The target is a transposase from Bacteroidota, possibly a single domain of it: MSKRIFDEPFKRMALDLAHARGSIKDVAIELGISSNLLSKWKEREGIAKADTTSLSEDQQLIRKLQKELKEAQLERLRVSGLSMIIIL

The starting design is a 67-residue minibinder: PPPGMTIQRFTFEGFPAMIIEDKDRLEIWVRRPRTGAVIMWPGDPNDLSDDDVETLLEIAVDKLRAL

A model of the two together, with the target as the first chain:
Amino acid sequence: MSKRIFDEPFKRMALDLAHARGSIKDVAIELGISSNLLSKWKEREGIAKADTTSLSEDQQLIRKLQKELKEAQLERLRVSGLSMIIIL
Amino acid sequence: PPPGMTIQRFTFEGFPAMIIEDKDRLEIWVRRPRTGAVIMWPGDPNDLSDDDVETLLEIAVDKLRAL
């Protein structure tokens, strides 16, 4: 059974294992997931834990850059034929 | 579902969503009561990493929230 999207308990377990072993790559291989995906989850965890009530100037910049990275990744995929349609 | 086609239904960040794929393409659907988003990949689904799929879902949800 192939899954593309993982639930929060699975992501939490994967991050805990990566922390315990000190290797995102080894844990990604063991769990059969992309190391890029696990790295992305780790980055998101770090930002979420730091954010309680307000964002520092650096955290605002990081969020802005992450949004820009997402848009660049979308554009890369659009060049390869991806379409996204918003239904109003 | 037709042979060779898979469908995954789930909720992503509070939005009902599904991923449909077969050997020839992948689609992502995200819904609200009156609005939604459809993402279509007309190639081998294996060319989209799981990170790519999650990123596309995040973008779709962000765009729908901005409406």
């Amino acid at each position: 059974m192939s899954k593309r999207i993982f639930d929060e308990p699975f992501k939490r377990m994967a991050l805990d294992l990566a922390h315990a072993r000190g290797s995102i790559k080894d844990v990604a291989i063991e769990l059969g997931i992309s190391s890029n995906l696990l790295s992305k989850w780790k980055e998101r965890e770090g930002i979420a834990k730091a954010d309680t009530t307000s964002l520092s100037e650096d955290q605002q910049l990081i969020r802005k850059l992450q949004k820009e990275l997402k848009e660049a990744q979308l554009e890369r995929l659009r060049v390869s034929g991806l379409s996204m349609i918003i239904i109003l | 579902p037709p042979p060779g086609m898979t469908i995954q239904r789930f909720t992503f960040e509070g939005f009902p969503a599904m991923i449909i794929e077969d050997k020839d393409r992948l689609e992502i659907w995200v819904r609200r009561p009156r609005t939604g988003a459809v993402i279509m990949w007309p190639g081998d689904p294996n060319d989209l990493s799981d990170d790519d799929v999650e990123t596309l879902l995040e973008i779709a949800v962000d765009k729908l929230r901005a409406l």

The site combines the target's N-terminal loop around Arg4 and Ile5, a basic helical surface bearing Lys40, Arg44 and Lys70, and a largely hydrophobic stretch from Leu77 into the C-terminal strand, Ser83 to Ile87. The binder pairs its fourth strand with that strand and lays its acidic helix against the basic surface. All structures and binding outcomes here are computed, not measured. Each trial modifies the reference, the best design so far, initially the starting one.

Trial 1 examines P45Q with L57S. Predicted binding is greatly diminished. The binder's loop residue Pro45 had a backbone hydrogen bond to target Arg4, and its helical Leu57 packed on target Ile5. The variant has no reliable placement; lost loop rigidity or hydrophobic packing could be responsible.

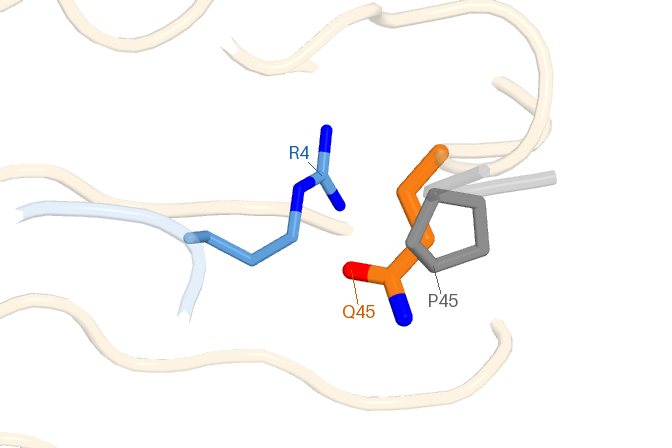
P45Q near target Arg4, with the old side chain gray, the new one orange and target residues blue. Dashes in these pictures mark polar contacts in a single prediction; the discussion ignores those that don't recur across predictions.

In trial 2, Q8I, V38L, D51E and E58Q yield a far looser predicted binder, with no dependable pose. Isoleucine cannot reproduce binder Gln8's hydrogen bonds to the target's Arg4 and Ile5 backbone, and glutamine cannot replace Glu58's salt bridges to the basic surface. Either loss might matter.

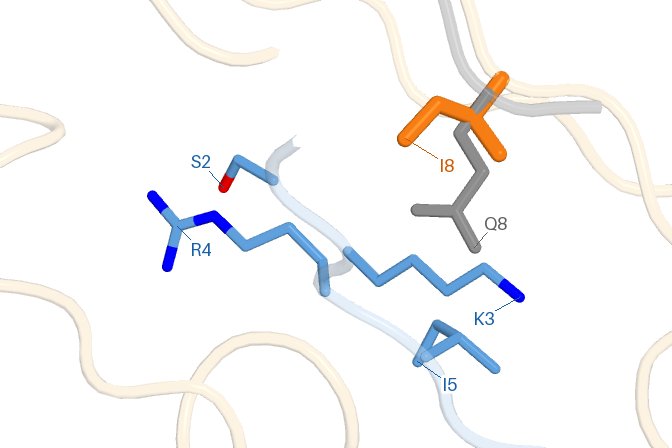
Q8I, overlaid on the reference pose, with target Ser2 to Ile5.

Trial 3's variant, with F12M, G36W, A37Y and D50E, is predicted to bind much less tightly, and its position is uncertain. Two bulky aromatics enter the binder's pairing strand and may crowd it, while the aspartate that formed a salt bridge with target Arg4 is lengthened.

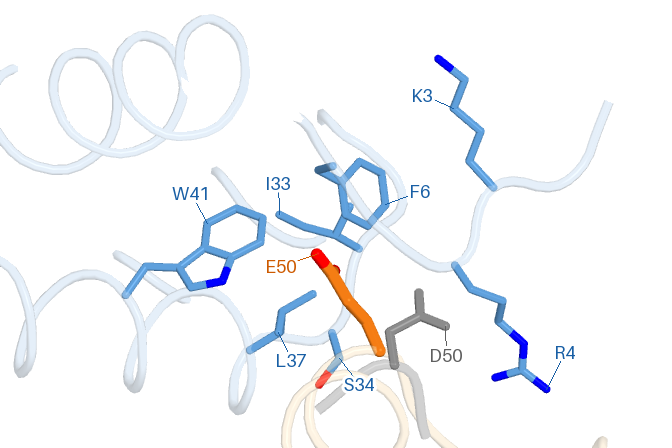
D50E, overlaid on the reference pose, with target Lys3, Arg4, Phe6 and Leu37.

Once W41T is made in trial 4, the binder is expected to grip more tightly, and this becomes the reference. Binder Trp41 packed on target Leu77, Ser80 and Leu82; Thr41 instead pairs its backbone with Ser83. The strand slips by one residue, and binder Gln8 and Glu21 now hydrogen-bond to the target's Lys3 backbone. Perhaps the smaller, strand-favoring side chain permits a better seating.

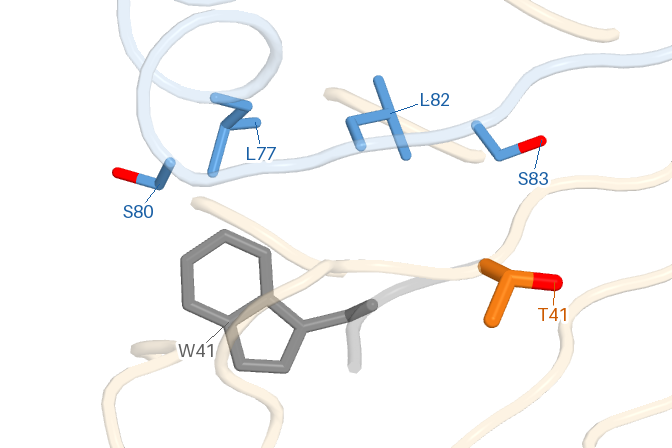
W41T with target Leu77, Ser80, Leu82 and Ser83.

Trial 5, combining F15H, V38T, I39V and T41F, leaves the modelled hold far looser. The binder's strand slides: Thr38 pairs with target Leu82, while Phe41 gives up the Ser83 pairing to pack on Val79. His15 makes no steady target contact. Restored bulk at 41 is one possible cause.

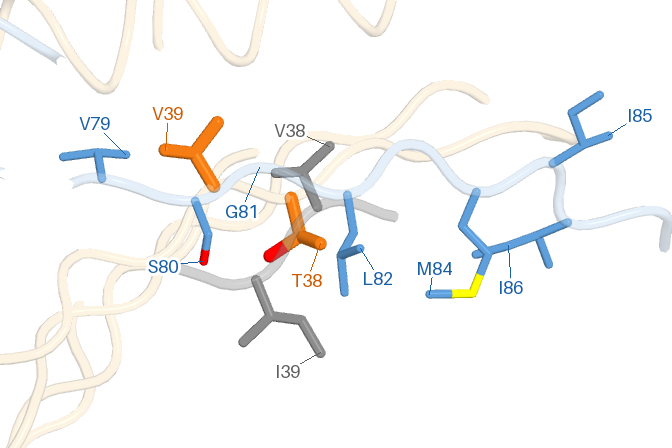
V38T and I39V with target Val79 to Leu82 and Met84 to Ile86.

Trial 6 tests V38T alone. Predicted binding drops sharply, leaving no trustworthy pose. Binder Val38 packed on target Met84, and in this arrangement a hydroxyl seems a poor substitute for its methyl group.

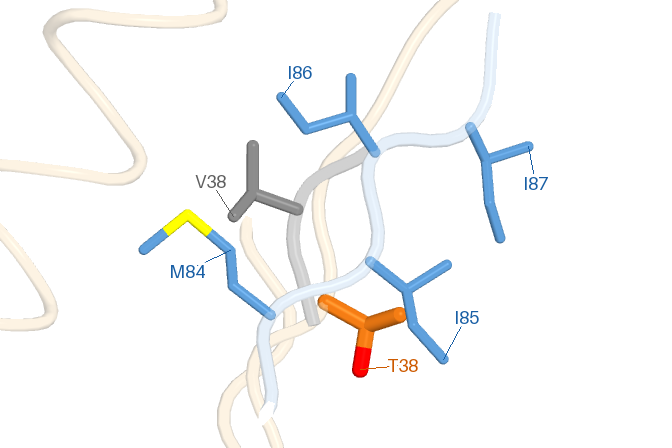
V38T, overlaid on the reference pose, with target Met84 to Ile87.

G43H, in trial 7, yields a looser predicted binder. Binder Gly43, at the strand's end, only grazed the target. Histidine adds packing on target Gly81 and Leu82 and hydrogen bonds to Gly81 and Ser83, though binder Ile39 loses Ile87. These contacts do not readily explain the decline.

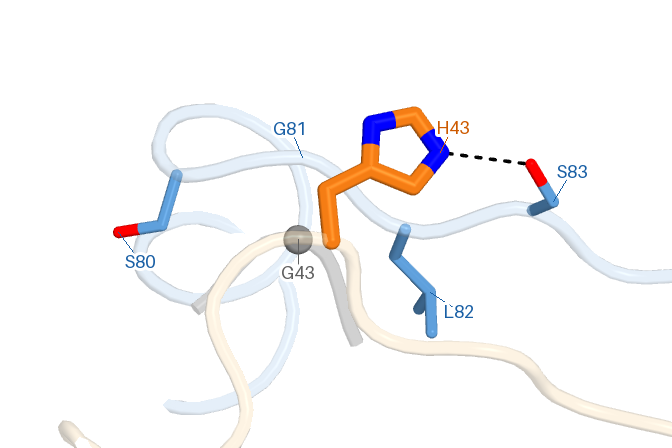
G43H with target Ser80 to Ser83.

Trial 8's complex, carrying I39V, D51E and E54Y, is computed to bind more tightly and becomes the reference. Binder Glu54 formed salt bridges with target Lys11, Lys40 and Arg44. Tyr54 instead packs among Ile5, Leu37, Lys40 and Trp41 and hydrogen-bonds to the Phe6 backbone, suggesting a pocket suited to a ring with a polar tip. Binder Val39 keeps its backbone pairing, Glu51 moves toward target Ser34 and Asn36, and Glu13 picks up target Arg44. The three mutations share the credit.

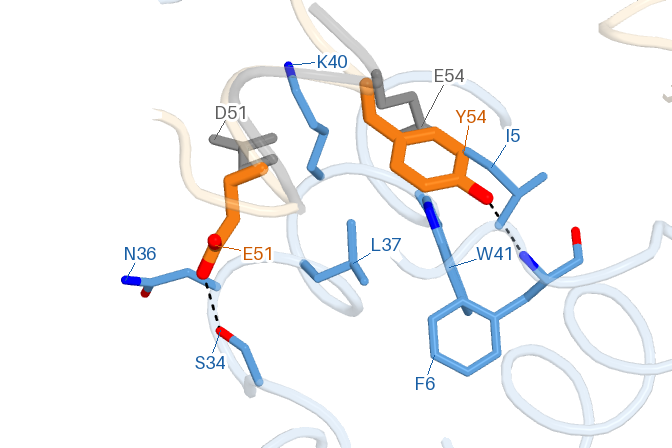
E54Y and D51E with target Ile5, Phe6, Asn36, Leu37, Lys40 and Trp41.

With V38T made on this new background in trial 9, the binder is expected to grip far more loosely. Thr38 trades packing on target Met84 for backbone pairing with Ile85, returning the strand to its starting register, which may account for the loss.

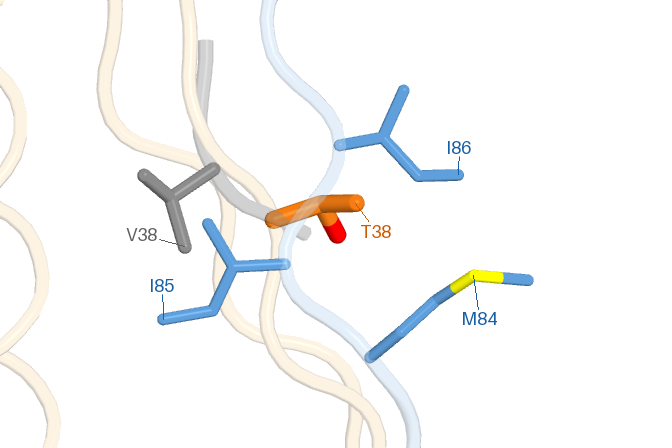
V38T with target Met84, Ile85 and Ile86.

Trial 10 brings together R25T, R32N, V38T and P42E, and leaves the predicted hold tighter; all four are carried forward. The strand now slips the other way, pairing binder Thr38, Met40 and Glu42 with target Ile87, Ile85 and Ser83, while binder Val39 takes over Met84. Replacing Pro42, which packed on target Leu82, supplies a backbone NH that plausibly allows this register. Positions 25 and 32 make no steady target contact before or after. Threonine's effect at 38 evidently depends on its context.

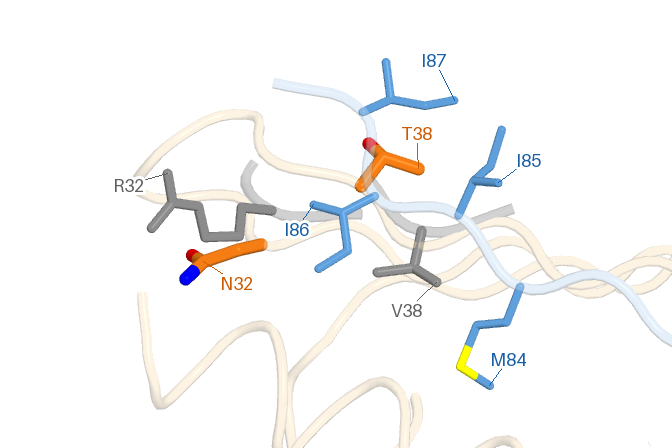
V38T and R32N with target Met84 to Ile87.

Trial 11 examines F10L with E51K. Modelled binding is greatly diminished. Binder Phe10 packed on target Ile5 and Glu51 lay near Lys40; neither replacement keeps a steady contact, and the pose shifts. Reduced packing and charge repulsion are both plausible causes.

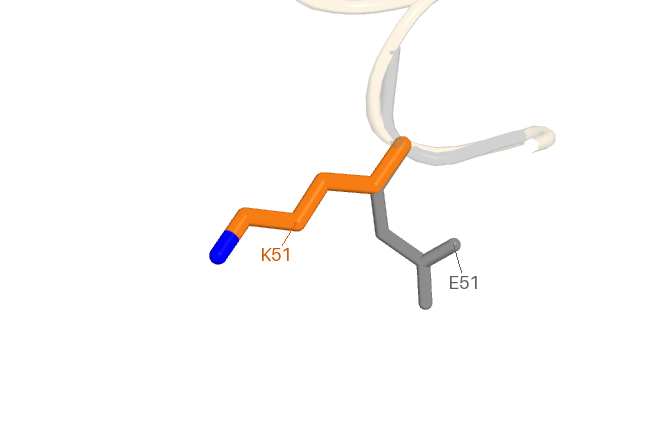
E51K, with the old binder overlaid on the new pose and no target residue near enough to draw.

In trial 12, D47F and L48V yield a tighter predicted binder, which becomes the reference. In the loop before the binder's helix, Phe47 packs on target Ser80, which aspartate only brushed. Val48 keeps its backbone bond to target Lys3 but releases Leu77 and Leu82, and binder Asp52 gains packing on Leu77. The ring may suit this uncharged patch, though neither mutation is tested alone.

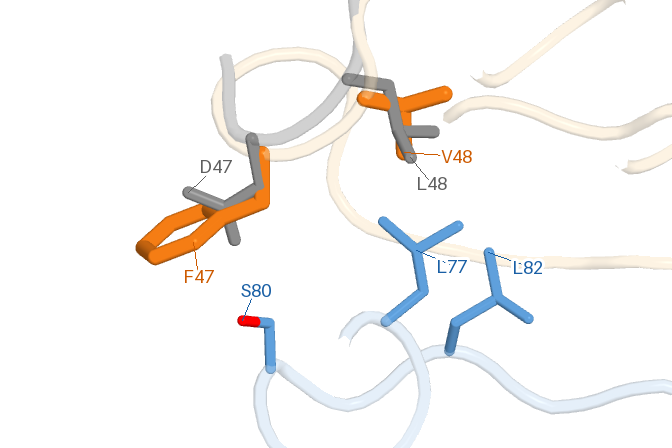
L48V and D47F with target Leu77, Ser80 and Leu82.

Trial 13's variant, with E13K, P45L and V48K, is predicted to bind far less tightly and finds no convincing pose. Binder Glu13 had a salt bridge with target Arg44, and positions 45 and 48 held target Lys3 through their backbones. Both new lysines probably meet like charges.

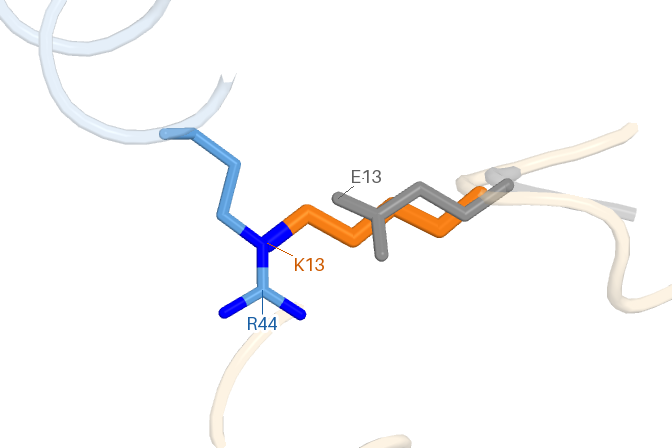
E13K, overlaid on the reference pose, with target Arg44.

Once E51K, V53S and L67Y are made in trial 14, the expected grip is much looser. Binder Lys51 moves from target Asn36 to Lys40, a likely repulsion. Ser53 exchanges packing on target Lys3 for a hydrogen bond to Arg4, and binder Gln8 and Glu21 also release the Lys3 backbone. Tyr67's added packing on target Ile86 and Leu88 does not compensate.

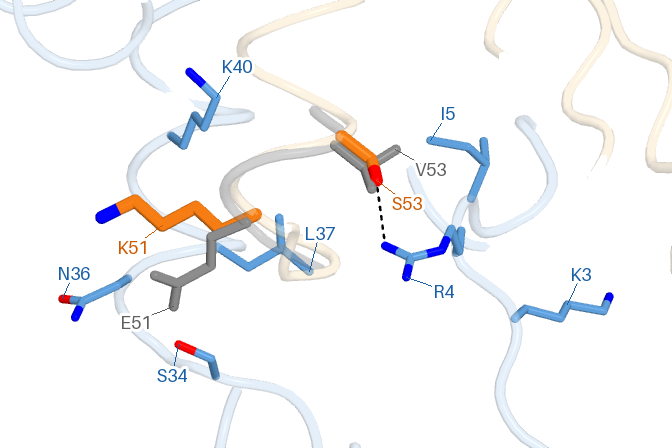
E51K and V53S with target Lys3, Arg4, Asn36 and Lys40.

Trial 15, pairing L26F with Y54L, leaves the computed hold far looser. Binder Leu54 still touches target Lys40 and Trp41 but misses Ile5, Leu37 and the Phe6 backbone. On the binder's third strand, Phe26 packs on target Met1 instead of Lys3, so disturbance of that loop may also contribute.

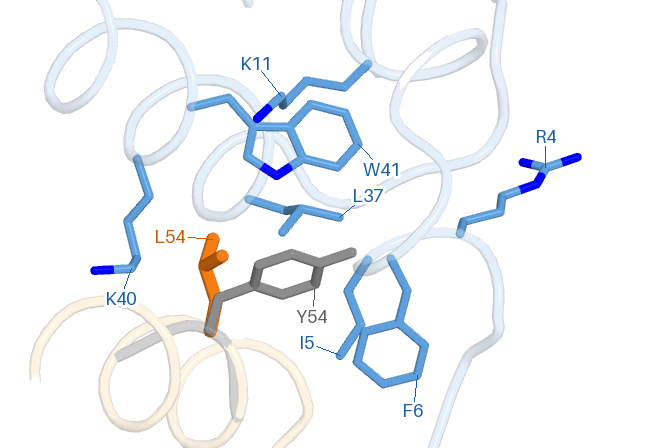
Y54L with target Ile5, Phe6, Leu37, Lys40 and Trp41.

Trial 16 examines two reversions, T38V and Y54E. Predicted binding falls steeply. Binder Val38 retains the pairing with target Ile87, which directs suspicion to Glu54: it regains salt bridges to target Lys11 and Lys40 but gives up Ile5, Leu37 and Phe6.

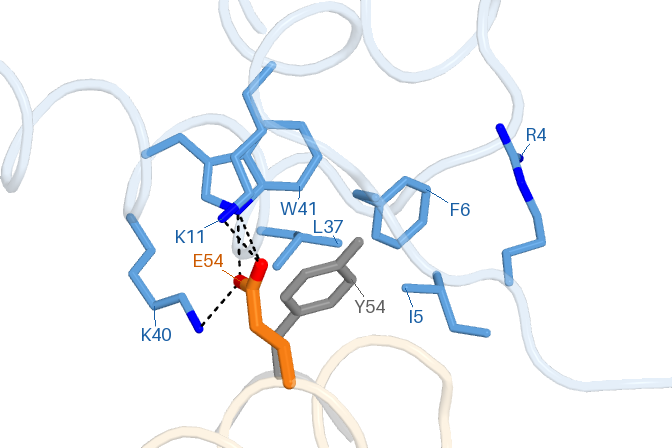
Y54E with target Ile5, Phe6, Lys11, Leu37, Lys40 and Trp41.

P45E and Y54V, in trial 17, yield a far looser predicted binder. Binder Glu45 keeps the backbone bond to target Lys3 and adds packing there, but Val54 merely grazes target Lys11. The vacated pocket is the likelier cause.

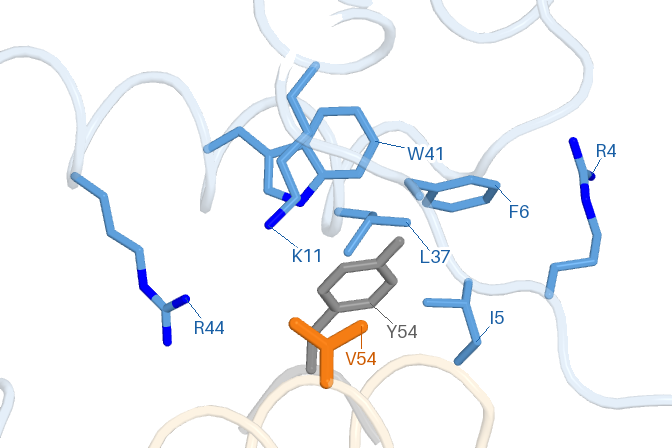
Y54V with target Ile5, Phe6, Lys11, Leu37 and Trp41.

In trial 18, the complex with Y54E alone is modelled to bind much less tightly. The contact changes match trial 16, including loss of the salt bridge between binder Glu13 and target Arg44. This mutation is sufficient for a large decline, suggesting that glutamate's salt bridges cannot replace tyrosine's packing and backbone hydrogen bond.

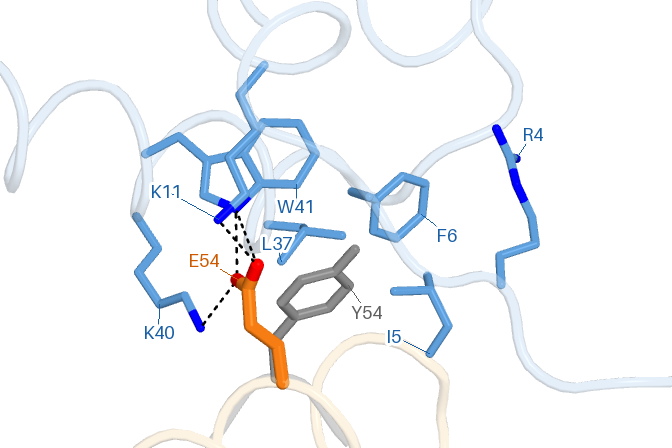
Y54E with target Ile5, Phe6, Lys11, Leu37, Lys40 and Trp41.

The best design overall comes from trial 12 and carries R25T, R32N, V38T, I39V, W41T, P42E, D47F, L48V, D51E and E54Y. It has a confidently modelled interface and is predicted to bind far better than the start: PPPGMTIQRFTFEGFPAMIIEDKDTLEIWVRNPRTGATVMTEGDPNFVSDEDVYTLLEIAVDKLRAL

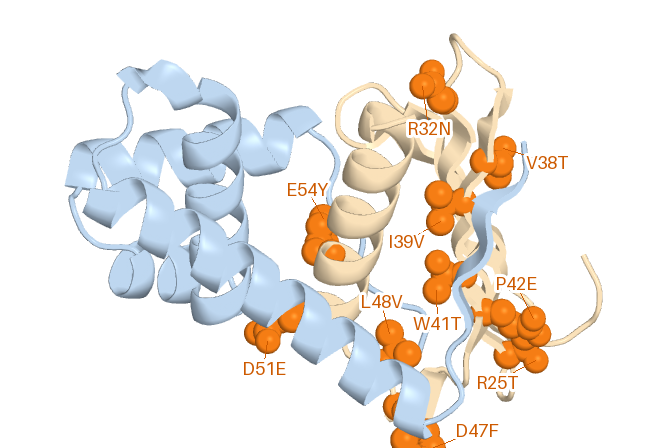
The whole final complex, with the target pale blue, the binder pale orange and the side chains that differ from the start as orange spheres.

The predictions favor a binder with tyrosine at 54, packed among target Ile5, Leu37, Lys40 and Trp41; every variant replacing it fares far worse. They favor a strand paired through positions 38, 40 and 42 with target Ile87, Ile85 and Ser83, with compact side chains at 39 and 41, no proline at 42 and glycine rather than histidine at 43.

Support for the remaining positions comes from contacts and combined mutations. The favored design holds the target's N-terminal loop with Gln8, Phe10, Glu21 and the backbones of 45 and 48. Its hydrophobic Phe47, Leu56 and Ile59 cover the patch around target Leu77, Ser80 and Met84, and its acidic Glu13, Glu58 and Asp62 meet target Lys40, Arg44 and Lys70. The predictions argue against lysines facing the target's basic residues, and against trading established packing for isolated polar contacts.